# Mutating an antibody Fv against an XRE family regulator

An arginine on a helix, one turn from a glutamate, marks this site on an XRE family transcriptional regulator from Nitrobacteraceae.

Target sequence: MVNVAAPIITPAQLRAARAWLGWTQMELSARAGVSKRPIVRYELGRSVPHPETLAALQRALESAGIRFHFVGMMGKGISVL

Starting Fv: VH: QVQLQQSGTELMRPGASVKISCKAFGYTFTYYPMNWMKQRPGQGLDWIGYIVPATGNTTNNRKFKGKATLTVDRSSSTAYMELSSLTSEDSAVYYCAREGVRGFYFAYWGQGTLVTVSA VL: DIVLTQSPTYLAVSLGQRATISCRASESVDFDGFKRLHWYQQKPGQPPKLLIYRASNLASGIPARFSGSGSRTDFTLTINPVETDDVATYYCQQYFNLVSTFGSGTKLEIK

The two are predicted to dock like this:
């Protein structure tokens, strides 16, 4: 079995989504159930978090009304429900 | 419509434990944190903590660490708070509340559960 | 923890007049342009009801005679004109950096 990779939210999409909600990185960390350090580092472009961490961040933001947009594997923006 | 329905009044003795329920209706339970507040008669509000139903992760006011334990049952869309080692200082009305969509304010409240602890 | 100090504790206002309730935070509750302070109304035997979120945004179903203003540490809830339905206790609340606190409350009465 071969899993097709899902697109990954970009640092820009993460920053934009969090900023739209008015959340601190610590608040996003708590909502997603992940440590703050991977968030800080990813938003700065310093490292790529583990896939499970990225999925948790995306779910937390989507649950707050954020929708992430992609063209193929390339992140293109956000909208808010 | 969003509705939070809490369990009924609890009359308890010191040293016992009690578990209060908060059943959620009208929204996807796993999408929003559930918060808990304490209000002693004629007094203000204390925030106890919250739980993320999707993960079970909690954040508690350190004032209530060891006193209040927050859990969820996702299949029944129900949040629980257990209060341990009850004393008269635990006598209060307890509220569950769901945050608004954008987070960190309390848009929807349960009707409250009165807990009375008497000697 | 951010301490919220409300004043006055008790407020008596004539029907049809303006009521002004103050909330002062021990440190700023502003973050990235967001004013993270909220107001609730509570009548006896009822849960609190959200009035204003993020300092000045009127919650759904709340009459326009309720308004909120302020920034950083100093916030105000205004009720104008006061009606008989407004007899209640009012609380400010903040929830910054994962710790929520409430003000001690202001009880509004019609004189």
């Amino acid at each position: 079995m071969v899993n097709v990779a899902a697109p990954i939210i970009t640092p820009a999409q993460l920053r934009a989504a969090r900023a739209w909600l008015g959340w601190t990185q610590m608040e996003l960390s708590a909502r997603a159930g992940v440590s703050k350090r991977p968030i800080v580092r990813y938003e700065l472009g310093r490292s790529v978090p583990h896939p499970e961490t990225l999925a948790a961040l995306q779910r937390a933001l989507e649950s707050a009304g954020i929708r992430f947009h992609f063209v193929g594997m390339m992140g293109k923006g956000i909208s808010v429900l | 419509q969003v509705q939070l329905q809490q369990s009924g009044t609890e009359l308890m003795r010191p040293g016992a434990s009690v578990k209060i329920s908060c059943k959620a209706f009208g929204y996807t339970f796993t999408y929003y944190p559930m918060n808990w507040m304490k209000q002693r008669p004629g007094q203000g509000l204390d925030w106890i903590g919250y739980i993320v139903p999707a993960t079970g992760n909690t954040t508690n006011n350190r004032k209530f660490k060891g006193k209040a334990t927050l859990t969820v049952d996702r299949s029944s869309s129900t949040a629980y708070m257990e209060l341990s080692s009850l004393t008269s200082e635990d006598s209060a009305v307890y509220y569950c509340a769901r945050e608004g969509v954008r987070g960190f304010y309390f848009a929807y409240w349960g009707q409250g559960t009165l807990v009375t602890v008497s000697a | 923890d951010i301490v919220l100090t409300q004043s006055p504790t008790y407020l008596a206002v004539s029907l049809g007049q303006r009521a002004t309730i103050s909330c002062r935070a021990s440190e700023s509750v502003d973050f990235d342009g967001f004013k993270r302070l909220h107001w609730y109304q509570q009548k006896p035997g009822q849960p609190p009801k959200l009035l204003i979120y993020r300092a000045s945004n009127l919650a759904s179903g709340i009459p326009a005679r309720f308004s909120g203003s302020g920034s950083r540490t100093d916030f105000t809830l205004t009720i104008n004109p006061v009606e008989t339905d407004d007899v209640a206790t009012y609380y400010c609340q903040q929830y910054f950096n994962l710790v929520s606190t409430f003000g001690s409350g202001t009880k509004l009465e019609i004189k």

All structures were computed, and every statement about binding rests on a prediction for the interface, not on a measurement. Numbering is sequential along each chain. Binder residues are marked VH or VL, and unmarked residues belong to the target.

In the starting model, that arginine, R31, formed a salt bridge with VH E99, while the glutamate, E27, paired with VL R36. VH F104 lay against both target residues and W23.

Variant 1. VH V101F, in CDR-H3, left predicted affinity about the same and was not kept. The valine had rested against A64, whereas the phenylalanine found no lasting partner. VH R102 gained contact with W20 and L21 but lost its hydrogen bonds to the backbone of A64 and L81, so gains and losses may have cancelled.

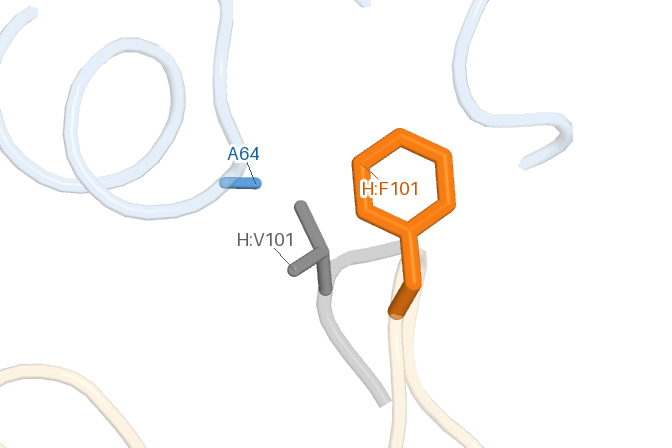
VH V101F with target A64, showing the old side chain in gray, the new one in orange and the target in blue. Only one of the repeated predictions is pictured each time, with dashes for its possible hydrogen bonds; the text goes by what most predictions agree on, which may be fewer bonds.

Variant 2. VL R36N, in CDR-L1, was predicted to impair binding severely. The arginine had both paired with E27 and hydrogen-bonded to the G22 backbone. Asparagine, short and neutral, probably could not span those partners, and the Fv could no longer be placed reliably on the target.

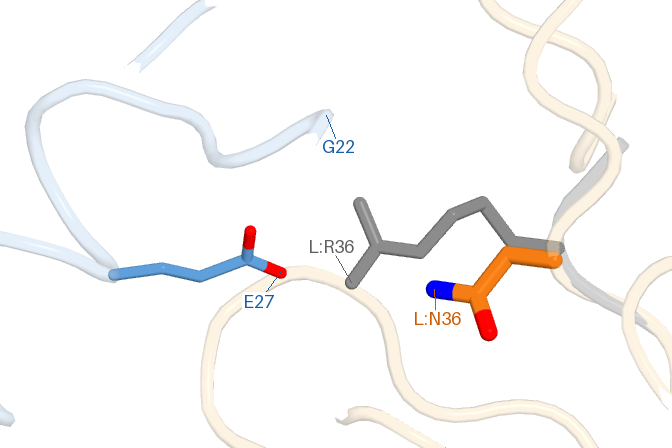
VL R36N laid onto the earlier pose, with target G22 and E27.

Variant 3. VH E99D, in CDR-H3, was expected to enhance affinity and was carried forward. The salt bridge with R31 survived the loss of one methylene. VH Y31 gained a backbone hydrogen bond to S63, VH Y50 bonded to the A30 backbone and VH V52 met A32, although VL F31 lost its contacts. The shorter acid may have drawn VH closer to the target.

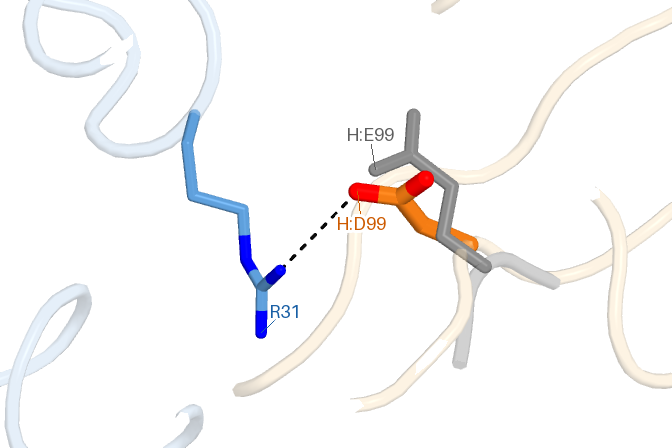
VH E99D with target R31, the old binder laid onto the new pose.

Variant 4. With VH V52Y + VH F104H + VL F34L, predicted binding was far weaker than for the best design so far. VH V52 had fitted against A32 and G33, VH F104 against W23 and E27, and VL F34 against L21 and G22. All three replacements only grazed the target, and the pose shifted. No single mutation could be blamed.

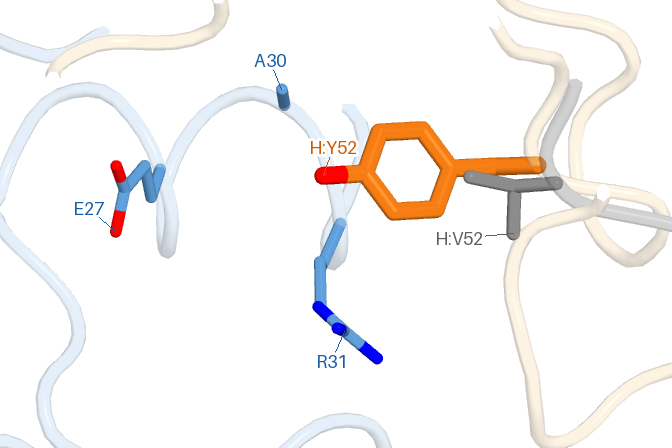
VH V52Y with target E27, A30 and R31, the old binder laid onto the new pose.

Variant 5. VL F34D, in CDR-L1, decreased predicted affinity. The ring had covered L21 and G22, where a target helix gives way to a loop, and aspartate hardly reached them. A small charged group is probably a poor cover for this nonpolar patch.

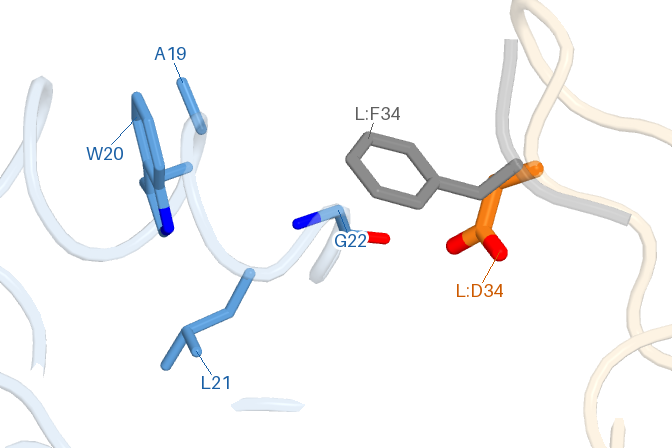
VL F34D with target A19, W20, L21 and G22.

Variant 6. VL Y95E, in CDR-L3, was predicted to destabilize the complex greatly. The tyrosine had merely brushed E27, but glutamate put a second negative charge beside it. Repulsion is the likely cause, and VH hydrogen bonds to the backbone of A30 and G33 also disappeared. Even a position with little contact can be sensitive to charge.

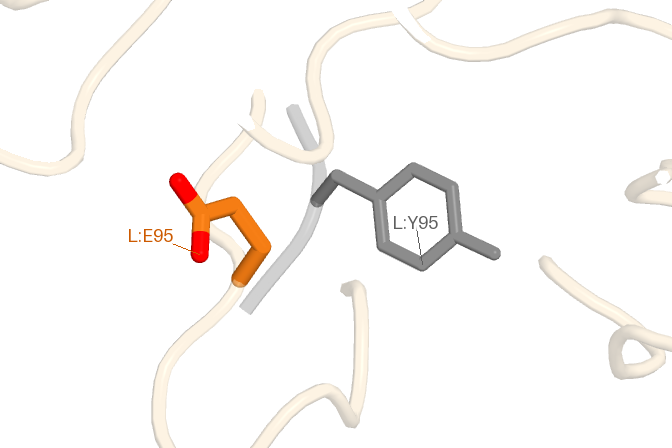
VL Y95E, with no target residue near enough to be drawn.

Variant 7. VH V101F, now made alongside VH D99, was predicted to improve binding and was kept. The phenylalanine retained the valine's backbone hydrogen bond to R31 and extended its contact from A64 to S63 and G65. VH F104 also gained contact with A30 and R31. Only VH E99D distinguished this design from variant 1, so the shorter acid presumably positioned the loop where a ring could be useful.

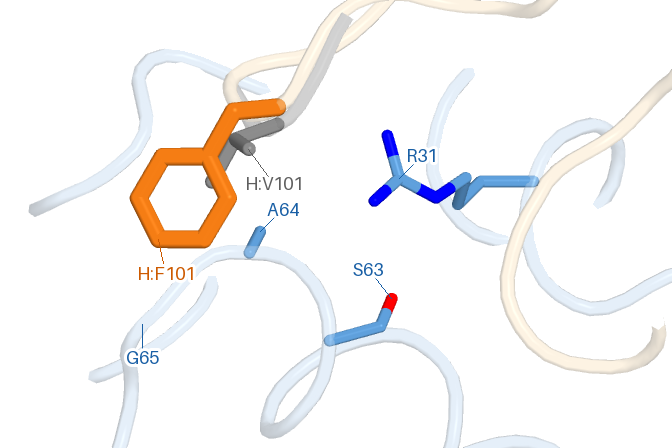
VH V101F with target R31, S63, A64 and G65.

Variant 8. VH Y32W + VH Y50S + VL N97I was expected to reduce affinity sharply. VH Y32 had touched R31 and hydrogen-bonded to the S63 backbone, and VH Y50 had leaned on A30. Neither replacement held a steady contact. Those losses may have outweighed a new backbone hydrogen bond from VL I97 to E27.

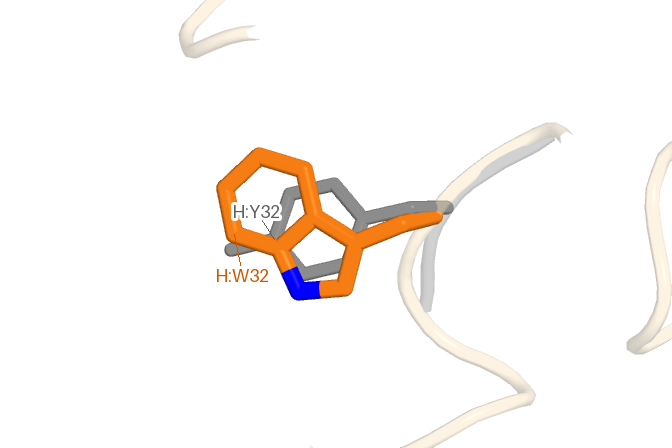
VH Y32W, the old binder laid onto the new pose, with no target residue near enough to be drawn.

Variant 9. For VH P33Y + VL F31S + VL N97I, predicted binding was much weaker. The original residues had contacted R31, T24 and, faintly, M26, respectively. The variant gave no trustworthy binding geometry, so its contacts could not explain the result.

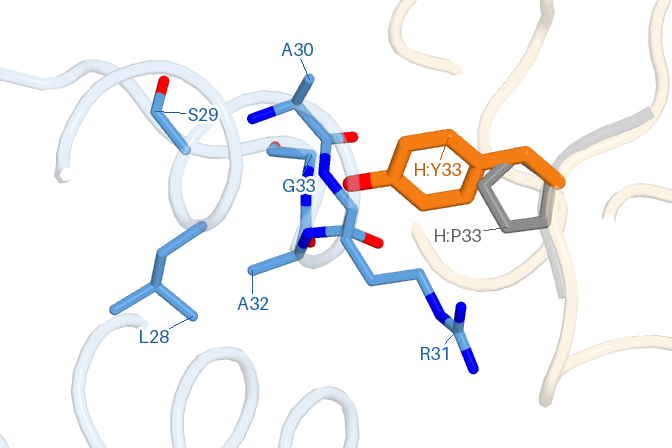
VH P33Y laid onto the earlier pose, with target L28 through G33.

Variant 10. VH P33V alone, in CDR-H1, was predicted to impair binding greatly. Valine still lay against R31, as proline had, but VH Y32 lost R31, VH V52 lost G33 and VH A54 lost R59. Proline restricts the backbone and may have been holding the surrounding residues in place.

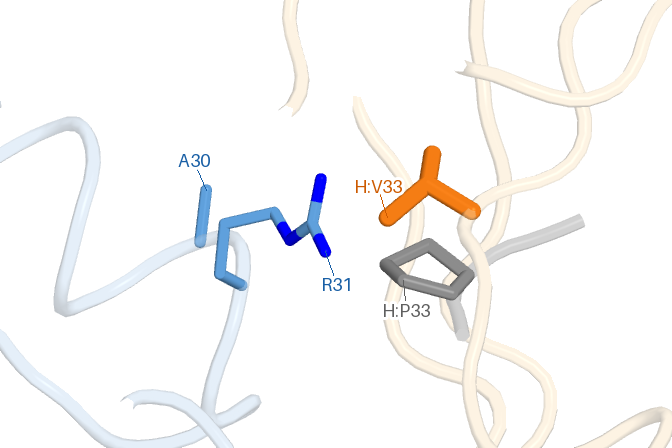
VH P33V with target A30 and R31.

Variant 11. With VH P33T, predicted affinity decreased steeply. Threonine only skimmed R31, and VH Y32 lost both its R31 contact and its hydrogen bond to S63. Since polar and nonpolar replacements of similar size fared alike, the proline's ring geometry probably mattered more than its hydrophobicity.

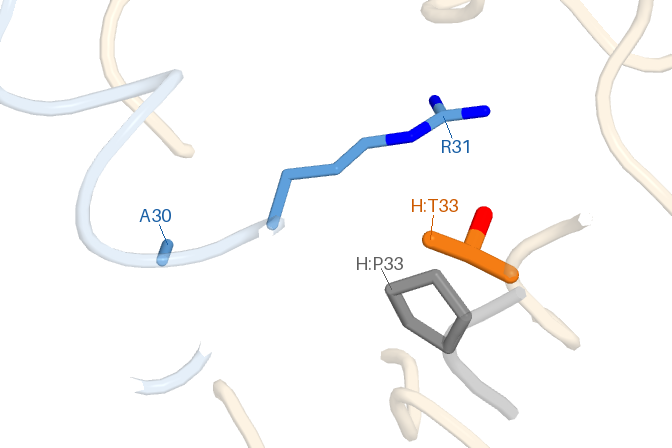
VH P33T with target A30 and R31.

Variant 12. VH T55V, in CDR-H2, was predicted to destabilize the complex. Threonine had hydrogen-bonded to the G33 backbone, while valine made only glancing contact with A32, G33 and R59. The two side chains have nearly the same shape, which points to the missing hydroxyl as the cause.

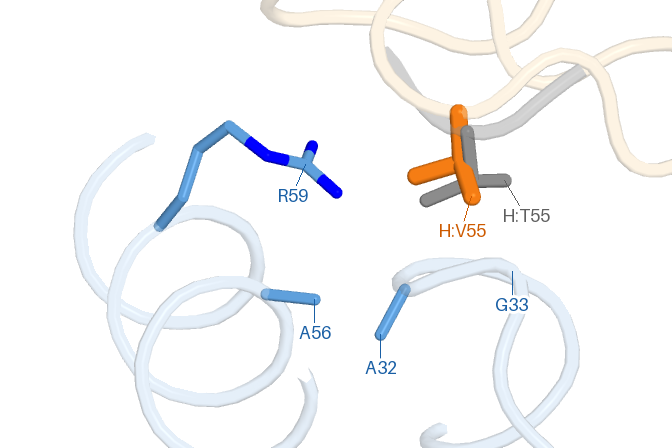
VH T55V with target A32, G33, A56 and R59.

Variant 13. VH V52Y + VH G103M + VL N97V made predicted binding far weaker. VH V52 had sat against G33, VH G103 near W23 and R31, and VL N97 near M26. The two enlarged VH residues may have crowded the interface, but no dependable model of the complex emerged to show it.

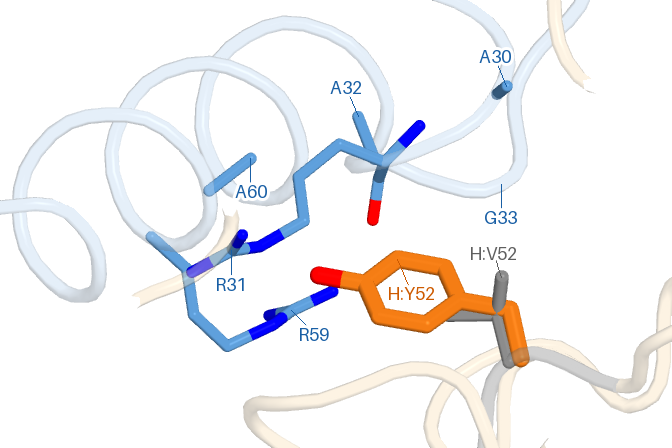
VH V52Y laid onto the earlier pose, with target A30 through G33, R59 and A60.

Variant 14. VL F96M, in CDR-L3, left predicted binding essentially unchanged and was not adopted. The ring had only lightly touched T24 and E27, and methionine made no persistent contact. There was apparently little to lose here.

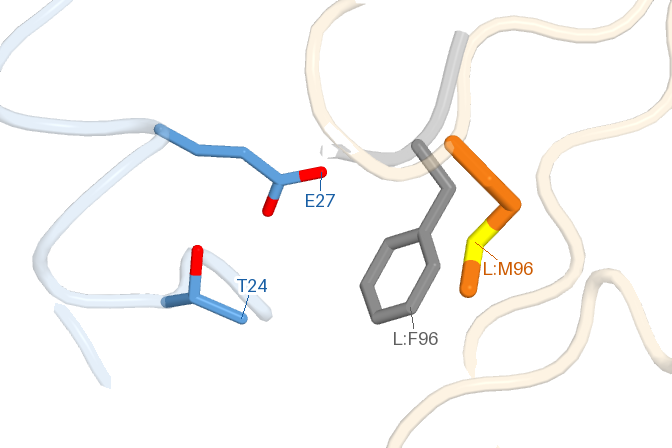
VL F96M with target T24 and E27.

Variant 15. VH T55I + VL F34V + VL R36D was expected to reduce affinity drastically. No reliable pose was found. The mutations removed the hydroxyl that bonded to G33 and the ring over L21 and G22, and turned the partner of E27 into a like charge. Each position had been sensitive alone, so all three may have contributed.

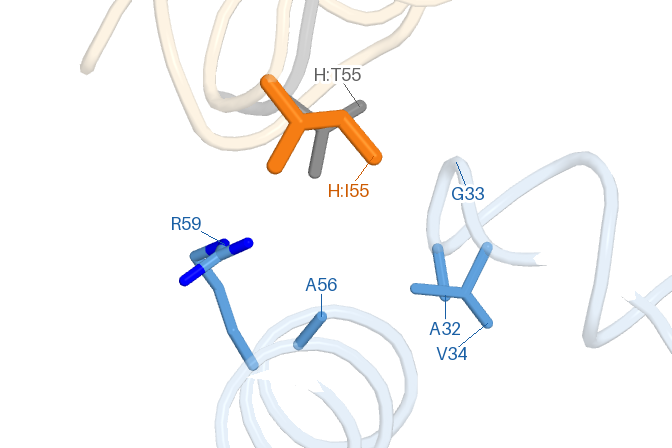
VH T55I laid onto the earlier pose, with target A32, G33, V34, A56 and R59.

Variant 16. With VL F96L, predicted affinity held about level, and the best design so far stayed as it was. Leucine kept a faint contact with E27 but not with T24. Together with variant 14, this suggested a peripheral position that tolerates other nonpolar side chains.

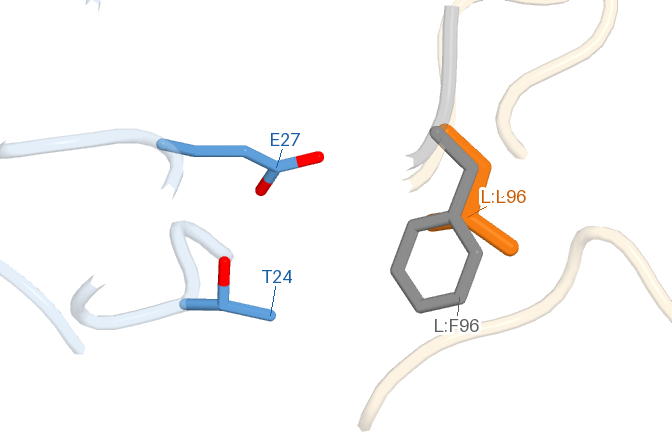
VL F96L with target T24 and E27.

Variant 17. VH T55Y + VH R102M + VL F31N was predicted to destabilize the complex severely. VH M102 kept the backbone hydrogen bond to W23 but lacked the arginine's bonds to the backbone of A64 and L81. VH Y55 exchanged a hydrogen bond to G33 for one to R59, and VL N31 traded contact with T24 for a bond to the G22 backbone. The new bonds apparently did not compensate, though the mutations' separate effects are unknown.

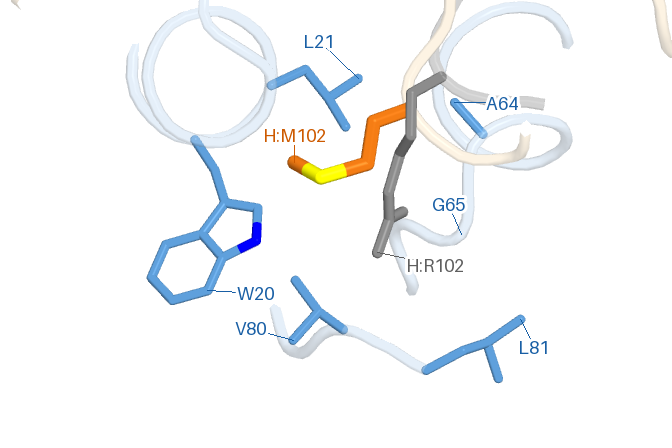
VH R102M with target W20, L21, A64, G65, V80 and L81.

Variant 18. VH Y31N + VH N57R + VH A107E increased predicted affinity, and all three were kept. In CDR-H1, VH N31 preserved the tyrosine's interactions with S63 but gave up R59. In CDR-H2, the longer VH R57 reached beyond G33 to V34 and S35. VH position 107 had no steady contact before or after. Wider coverage of the target loop is a plausible explanation, but no variant isolated it.

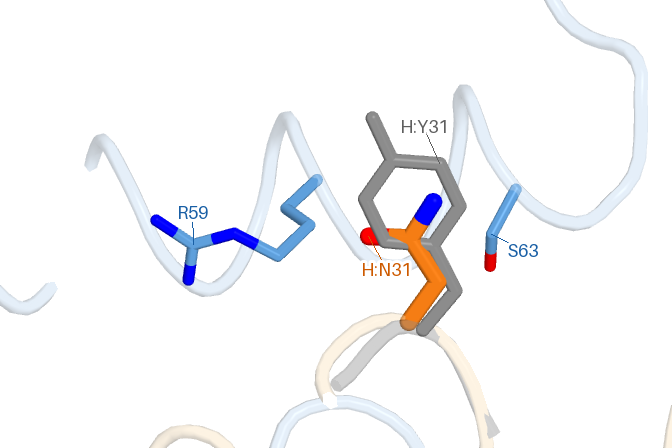
VH Y31N with target R59 and S63.

The best design overall was variant 18, carrying VH Y31N + VH N57R + VH E99D + VH V101F + VH A107E, with VL unchanged. Its predicted binding was far stronger than that of the starting Fv, and its interface was modelled with confidence.

Final Fv: VH: QVQLQQSGTELMRPGASVKISCKAFGYTFTNYPMNWMKQRPGQGLDWIGYIVPATGRTTNNRKFKGKATLTVDRSSSTAYMELSSLTSEDSAVYYCARDGFRGFYFEYWGQGTLVTVSA VL: DIVLTQSPTYLAVSLGQRATISCRASESVDFDGFKRLHWYQQKPGQPPKLLIYRASNLASGIPARFSGSGSRTDFTLTINPVETDDVATYYCQQYFNLVSTFGSGTKLEIK

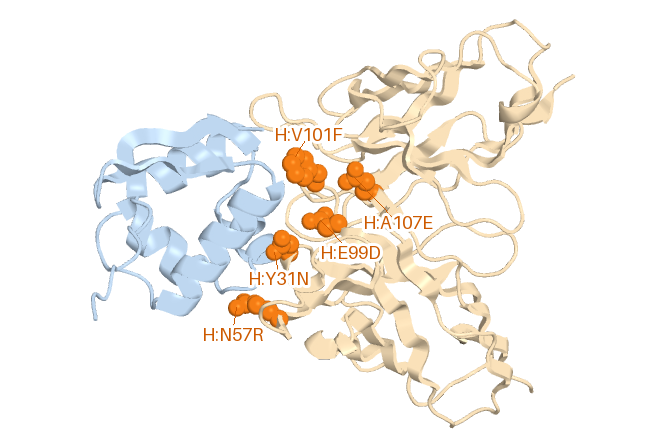
The final complex, with the target in pale blue, the binder in pale orange and side chains that differ from the start as orange spheres.

For this target, the predictions favor an opposite charge for both R31 and E27: a short acid at VH 99 and an arginine at VL 36. Around these, they favor proline at VH 33 beside R31, threonine at VH 55 for the G33 backbone, and phenylalanine at VL 34 over L21 and G22. With VH D99 in place, phenylalanine at VH 101 suits the stretch from S63 to G65.

The models also support tyrosines at VH 32 and VH 50, a compact residue at VH 52, phenylalanine at VH 104 and arginines at VH 57 and VH 102, although these positions were changed only in combinations. VL 96 appears tolerant. The predictions argue against placing an acid near E27 or over L21, replacing the VH proline, or removing the side chains that hydrogen-bond to the target's exposed backbone.